Researcher: The target is Ribonuclease 3 from Chloroflexota: MMKHSDSQLRRIERALGVDFADIGLLERALVHDSFLAEFPGVFEESNERLEFLGDSVLDLVVAEELTRRYPGRPEGALTQMRASLVDKVALAGVGRRLGLGEWLVMGKGETEIGGAERESNLANAFEALLGALFLDGGYEAAREFSLCVMRDELDVVADMESPPRHPKSLLHEAAMERGFPPPEYEEVERLGSDHAPTFVAQAILNGRPMGRGEGGSKQAAEAEAAREALQALQ

The starting nanobody, numbered sequentially rather than by an antibody scheme, is: EVKLVESGGGLVQPGGSLRLSCAASGFTYDPSFLGWYRQTPGKQRDLVADISVFGVTKYGDSVKGRFTISRDNTKNTVYLQMNSLKPEDTAVYYCAAEYVNEEEETYWGQGTQVTVSS

Structure prediction before any mutation:
């Protein structure tokens, strides 16, 4: 692809659903370094610095969204989910669905060897777009774009197998989905001998007892109460 | 091979409604825009509406507020809901797939007739 005309850049902008104050940032995000090698002096730099910035922006956007969506999943699960969303293969898939290869400004040599389809070029261009959006419109512009174009990938990651989840965390999530206050727990009985007690707890959801559990500790009894409450909500 | 197959045209009274559908297939990449153009005899094709893969829409001035374009990415299908139809909406309606690339490629369906009788 040769250098885009101003009208082509505005059509790309419209297709992406973004509004650049500095359209030169969109233009630069699409420039592969092979173009600079073959056509010196047309652009001062390739998209590599934008890619560098966009990598960090994407990590933050994805981490924030996963934390918001999955408050009950442990850090290890969130780390695995983020890794699957931001690996180069995943990002190349997003770039390919967007058709970014058709918009890349590349040297003729890179084009002839299939640069428009190359995973690294597609992934890097996607990250460079995020860097450009961040510089032009700030975090929210980059976040809105990222979440929109990665919707399918975000939906798939929800089905990833994750470490066993604590029942109290699951009940907290269920309460939030229903618009209820966070669950409360009450000790309602203590059974057995003084030196080997069994704790009995209730899980209170929206002011109502929803589950009861026993255990050798307060926390164990509360976890079992949460488990029963989850069953009652199904 | 790129294929665009329209359906849903026909005869309708003024003030009536129609829904056009276009099933699109055979793309290596999603087009920059999917949309609808219309043509009356002796005139050029005019944009009715288009939509990007991300849902960004554009409408021709004469149809704003009356027509709604939408897209089902899982079926790769674009729809045009046409309400409050007028005799001047009578035309052949073409589904189009447009790329913003060096070739500025556009692919067309066969067209479907919409007739609004007064």

Modeller: All structures and binding changes here are computational predictions, not measurements.

Researcher: What does the first round's mutation, Val100Trp in the binder's CDR3, do?

Modeller: It is predicted to destabilize the complex severely. Val100 nestles against target Gln8, Arg11 and Ile12, and its backbone hydrogen-bonds to target Trp103. With tryptophan, the binder cannot be placed reliably. A large indole ring probably overfills a space suited to compact valine. The starting design remains the current lead.

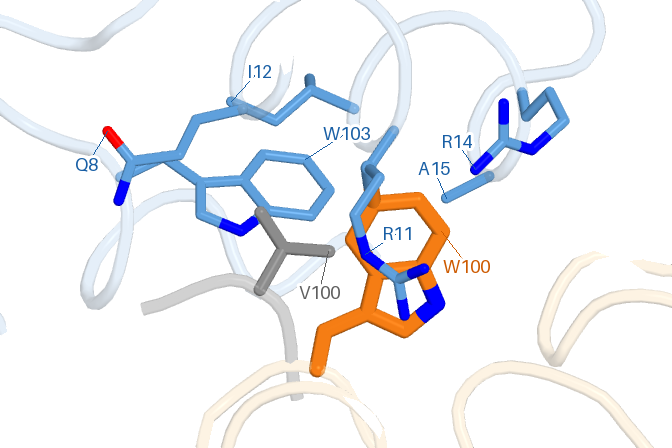
Val100Trp, with the old side chain in gray, the new one in orange and target residues, including Gln8, Arg11, Ile12 and Trp103, in blue. Each close-up shows one of several predicted models, with close polar atoms joined by dashes; the text follows the consensus of the predictions, so the two can differ.

Researcher: And Tyr99Leu, next door?

Modeller: This is predicted to impair binding greatly, so tyrosine stays. Tyr99 only grazes target Arg11, and the leucine variant has no dependable pose, so direct contacts do not explain the loss. The aromatic ring may help hold CDR3 in shape.

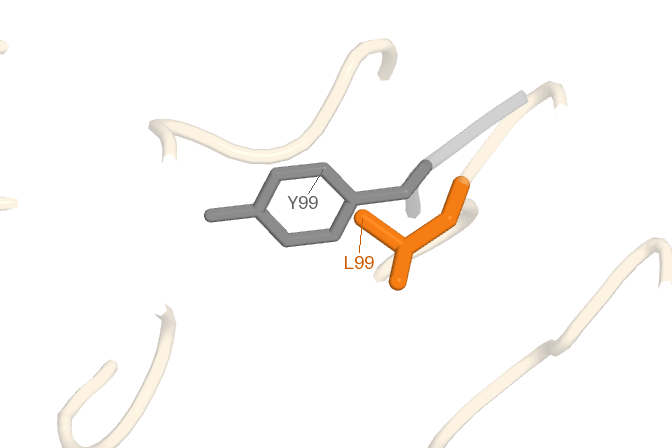
Tyr99Leu, with no target residue near enough to be drawn.

Researcher: What about Asn101Leu, also in CDR3?

Modeller: Predicted binding is essentially unchanged, and the mutation is not kept. Asn101 skims target Met1, Gln8 and Glu102, whereas leucine rests against target His4, Gln8 and Trp103. The backbones of binder Tyr99 and Val100 gain hydrogen bonds to target Arg11, but Val100 trades its bond to Trp103 for packing, and binder Lys58 loses its packing against target Arg14. These changes may cancel out.

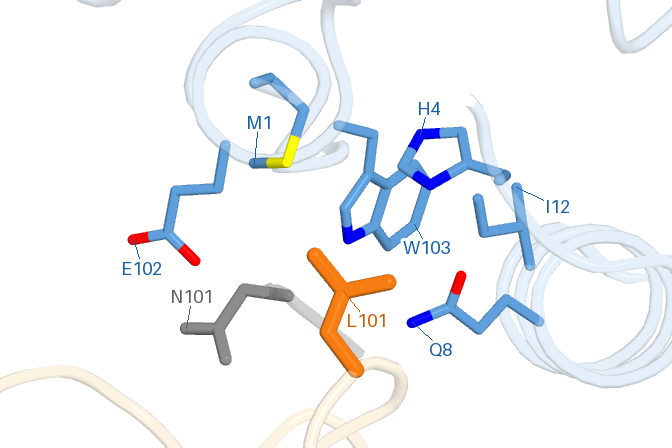
Asn101Leu beside target Met1, His4, Gln8, Glu102 and Trp103.

Researcher: How does Tyr29Asn in CDR1 fare?

Modeller: The complex is predicted to be about as stable as before, so the current lead stands. The tyrosine lies against target Glu102, which the shorter asparagine hardly reaches. That contact seems to contribute little in this design.

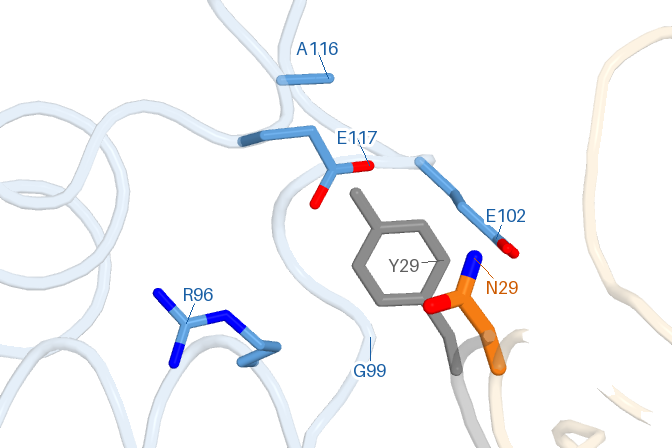
Tyr29Asn near target Glu102, Ala116 and Glu117.

Researcher: In CDR2, what happens with Ser52Asp?

Modeller: It is predicted to destabilize the complex sharply and is dropped. Ser52 sits against target Ala15 and hydrogen-bonds to its backbone. The variant gives no trustworthy arrangement, but aspartate would replace a small hydrogen-bond donor with a charged group that is costly to bury beside a backbone carbonyl.

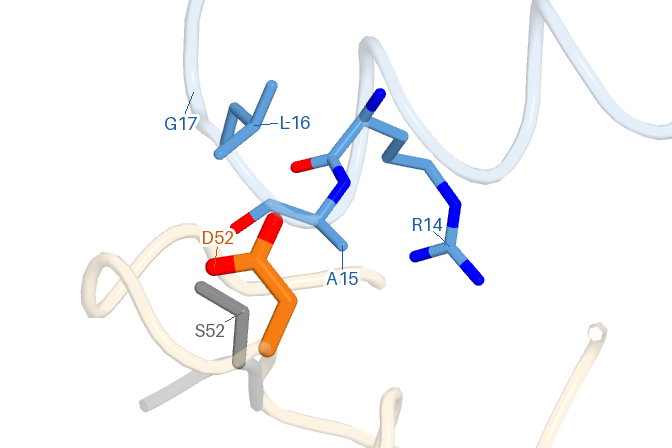
Ser52Asp laid onto the earlier design's pose, with target Arg14, Ala15, Leu16 and Gly17.

Researcher: And Ser52Leu?

Modeller: Leucine is predicted to impair binding too, though less than aspartate, and serine stays. Its placement is uncertain. It carries no charge, but it is bulkier than serine and lacks the hydroxyl that bonds to target Ala15, either of which could account for the loss.

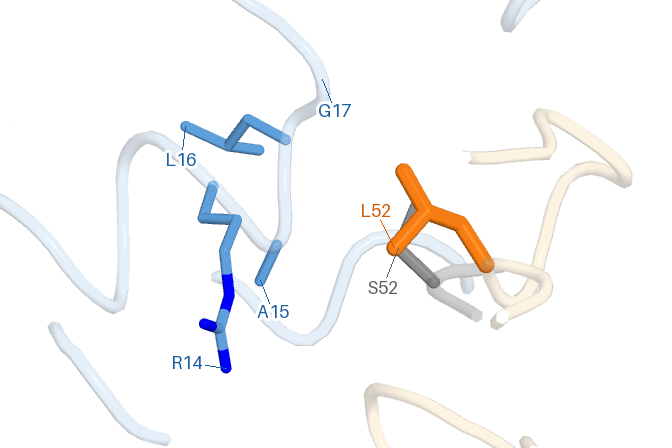
Ser52Leu alongside target Arg14, Ala15, Leu16 and Gly17.

Researcher: What comes of Glu104Asp in CDR3?

Modeller: It is predicted to improve binding, and the variant becomes the current lead. Glu104 hydrogen-bonds to target Gln8. Aspartate keeps that bond and adds a salt bridge to target Arg11, while binder Phe33 also gains contact with that arginine. The charge is the same, so the shorter side chain probably positions its carboxylate better along this target helix.

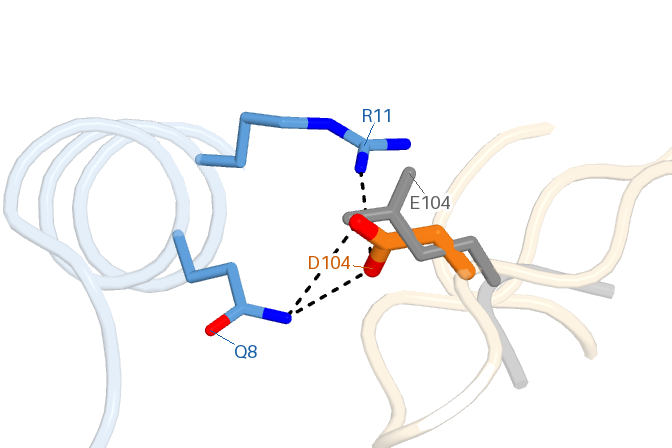
Glu104Asp with target Gln8 and Arg11.

Researcher: On that background, what does Asp30Pro in CDR1 do?

Modeller: Proline is predicted to stabilize the complex and joins Asp104 in the current lead. Asp30 has no consistent target partner, whereas proline meets target Arg97 and Gly99. Elsewhere, binder Tyr29 reaches target Glu117, binder Ser32 hydrogen-bonds to target Trp103, and binder Val53 touches target Leu98. Proline restricts the backbone, so it may hold the loop in a shape that suits this surface.

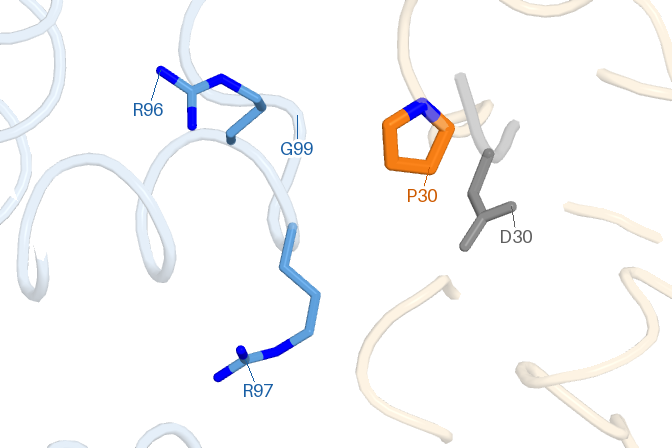
Asp30Pro next to target Arg96, Arg97 and Gly99.

Researcher: How about Ser52Arg in CDR2?

Modeller: That is predicted to impair binding heavily, leaving the current lead as it is. No convincing bound pose emerges. Arginine can donate hydrogen bonds, but its long, charged side chain is unlikely to fit where serine tucks against the backbone of target Ala15.

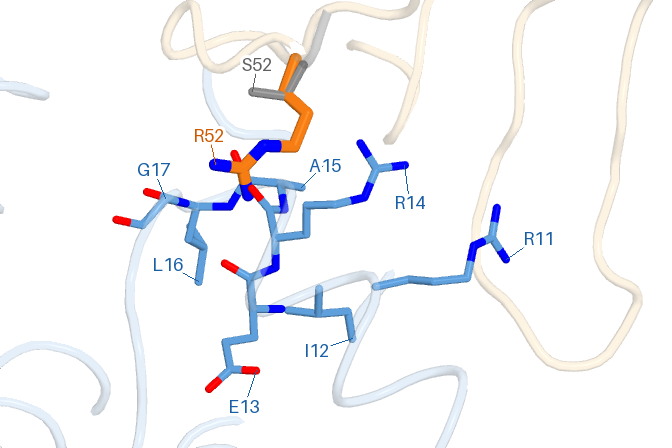
Ser52Arg superimposed on the earlier design's pose, with target residues Arg11 through Gly17.

Researcher: What is the effect of Glu98His in CDR3?

Modeller: Histidine is predicted to destabilize the complex greatly, so glutamate is retained. The salt bridge from Glu98 to target Arg11 gives way to a hydrogen bond. Binder Val100 also loses contact with Arg11, as does binder Tyr29 with target Glu117. Histidine is mostly neutral, which suggests that the negative charge matters here and a hydrogen bond alone cannot replace it.

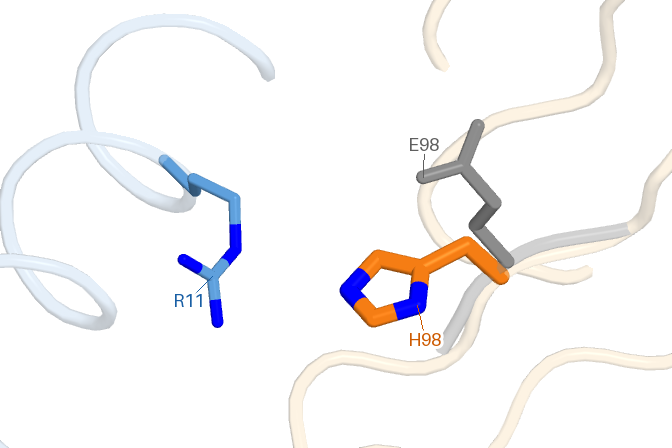
Glu98His with target Arg11.

Researcher: And Val100Tyr, in the same loop?

Modeller: It is predicted to impair binding severely and is set aside. Valine fits against target Gln8, Arg11 and Ile12, while the tyrosine variant cannot be positioned with confidence. Together with the tryptophan round, this points to a site too tight for large aromatic rings.

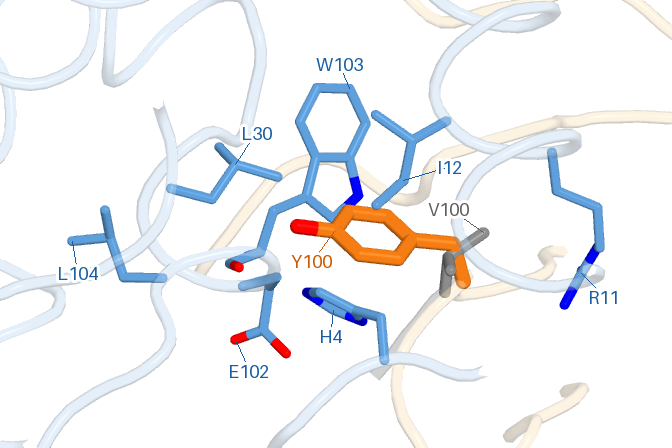
Val100Tyr laid onto the earlier design's pose, among target His4, Arg11, Ile12, Glu102 and Trp103.

Researcher: What does Ser52Tyr give in CDR2?

Modeller: A large predicted destabilization of the complex, so serine stays again. The variant's contacts are too uncertain to describe. Tyrosine has a hydroxyl, but at the far end of a ring, where it probably cannot reproduce serine's bond to target Ala15. Every replacement tried here is larger than serine, so limited room is a plausible common cause.

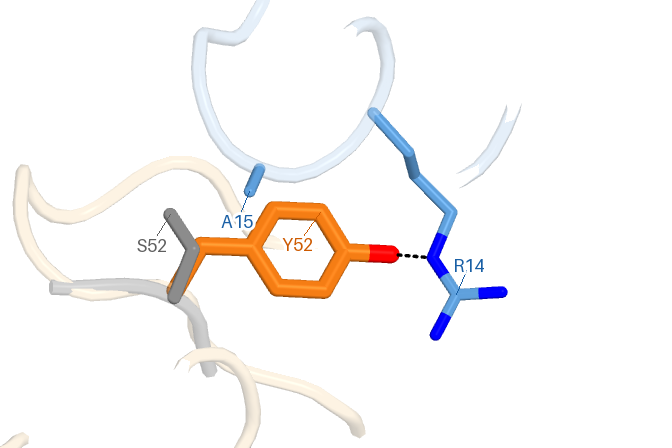
Ser52Tyr beside target Arg14 and Ala15.

Researcher: How does Asn101Tyr in CDR3 compare with the current lead?

Modeller: It is predicted to impair binding by a wide margin and is not adopted. In the current lead, Asn101 hydrogen-bonds to target Glu102 and, through its backbone, to target Gln8. Tyrosine instead presses against target His4, Gln8, Glu102 and Trp103, bonding to His4 and the Trp103 backbone. Binder Tyr99 and Val100 also gain backbone bonds to target Arg11.

However, binder Ser32 and Asp104 lose their hydrogen bonds to target Trp103 and Gln8, and binder Lys58 stops resting on target Arg14. The ring may win its local contacts at the expense of the wider fit.

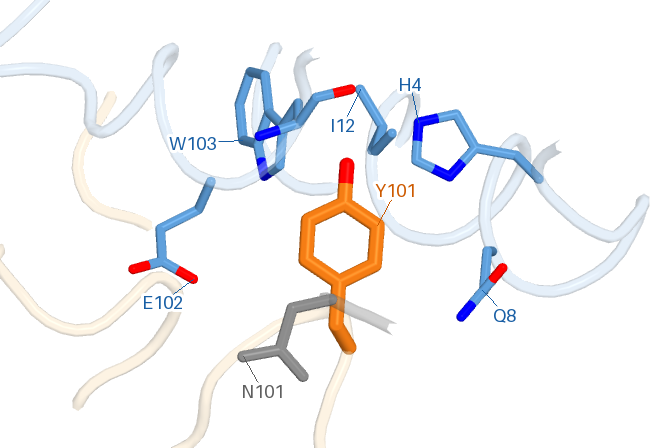
Asn101Tyr among target His4, Gln8, Ile12, Glu102 and Trp103.

Researcher: And Asn101Asp?

Modeller: Aspartate is predicted to destabilize the complex strongly, so asparagine remains. The shapes are similar, but a hydrogen bond to target Glu102 is replaced by negative charges close together, making repulsion a likely cause. Binder Phe54 gains contact with target Trp103 and binder Tyr99 a backbone bond to target Arg11, while binder Tyr29, Ser32 and Lys58 all lose contacts.

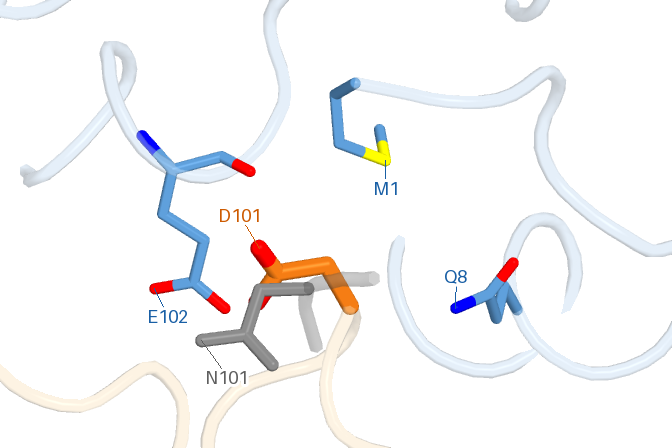
Asn101Asp near target Met1, Gln8 and Glu102.

Researcher: What happens with Phe54Tyr in CDR2?

Modeller: This mutation is predicted to impair binding and is not carried forward. Phe54 lies on a nonpolar patch formed by target Leu16, Leu98, Cys148 and Val149. Tyrosine loses Leu16 while keeping the rest. Its hydroxyl adds bulk and polarity, which may shift the ring into a less comfortable position.

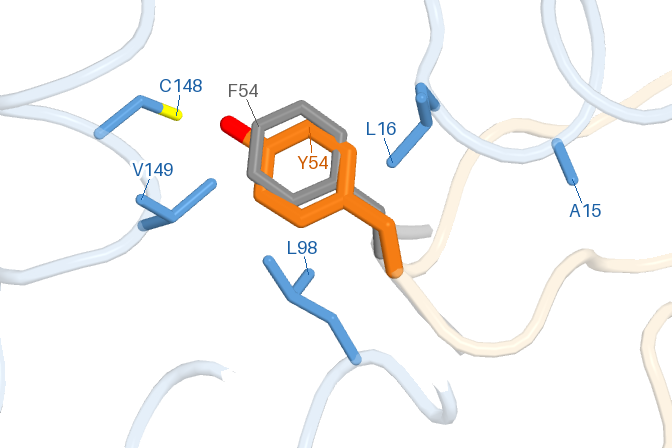
Phe54Tyr with target Leu16, Leu98, Cys148 and Val149.

Researcher: And Phe54Ala?

Modeller: Alanine is predicted to stabilize the complex, and this variant becomes the current lead. Of the ring's target partners, it keeps only Leu16, giving up Leu98, Cys148 and Val149, while binder Val53 gains contact with target Trp103. Removing the ring may let CDR2 settle more easily against the target, which would also fit the loss with the bulkier tyrosine.

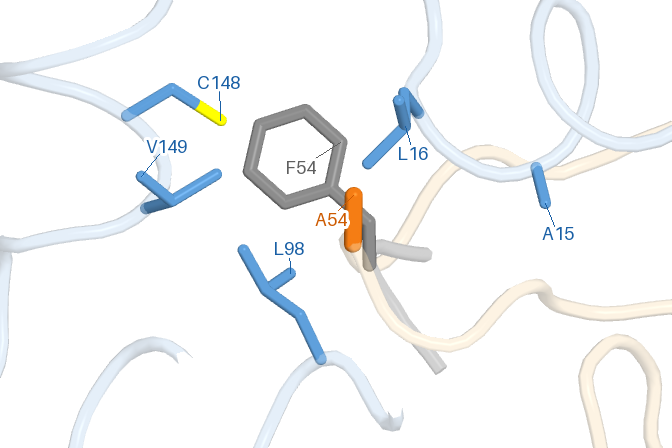
Phe54Ala with target Leu16, Leu98, Cys148 and Val149.

Researcher: Which design comes out best overall?

Modeller: The one combining Asp30Pro, Phe54Ala and Glu104Asp, which together are predicted to improve binding greatly over the start. Its interface is modelled with confidence, and its sequence is: EVKLVESGGGLVQPGGSLRLSCAASGFTYPPSFLGWYRQTPGKQRDLVADISVAGVTKYGDSVKGRFTISRDNTKNTVYLQMNSLKPEDTAVYYCAAEYVNEEDETYWGQGTQVTVSS

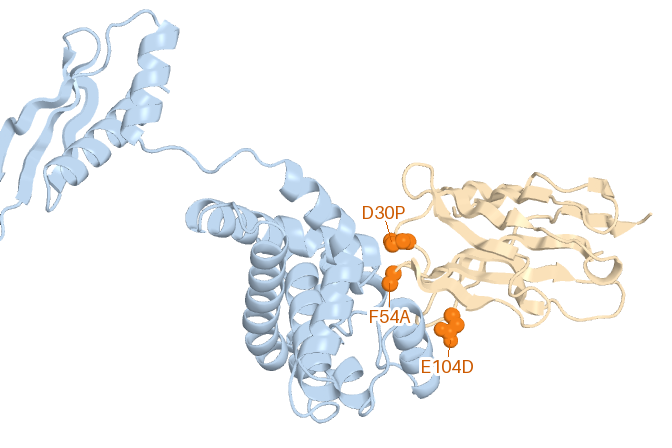
The whole final complex, with the target in pale blue, the binder in pale orange and the side chains from Asp30Pro, Phe54Ala and Glu104Asp as orange spheres.

Researcher: So what does this target want from a binder?

Modeller: The predictions favor acidic side chains facing the target's helical arginines. Binder Glu98 and Asp104 pair with target Arg11, with aspartate preferred over glutamate at 104. Binder Asp50 pairs with target Arg14, and binder Phe33 lies across both arginines, though no round varies either position.

Against the same helix, they favor compact binder residues: Ser52 bonding to the backbone of target Ala15, and Val100 fitting by target Gln8, Arg11 and Ile12. Around that core, they favor a rigid Pro30 near target Gly99 and a small, nonpolar Ala54 on target Leu16. Neutral Asn101 suits the space beside target Glu102, although leucine does about as well in the starting design. Binder Tyr99 is worth keeping despite its sparse contacts, while position 29 tolerates asparagine in the starting design.

In the binder, the predictions argue against enlarging Ser52, putting large aromatics at 100, placing tyrosine at 54 or 101, removing the charge of Glu98, or adding a negative charge at 101. They favor matched size and charge over simply touching more of the target.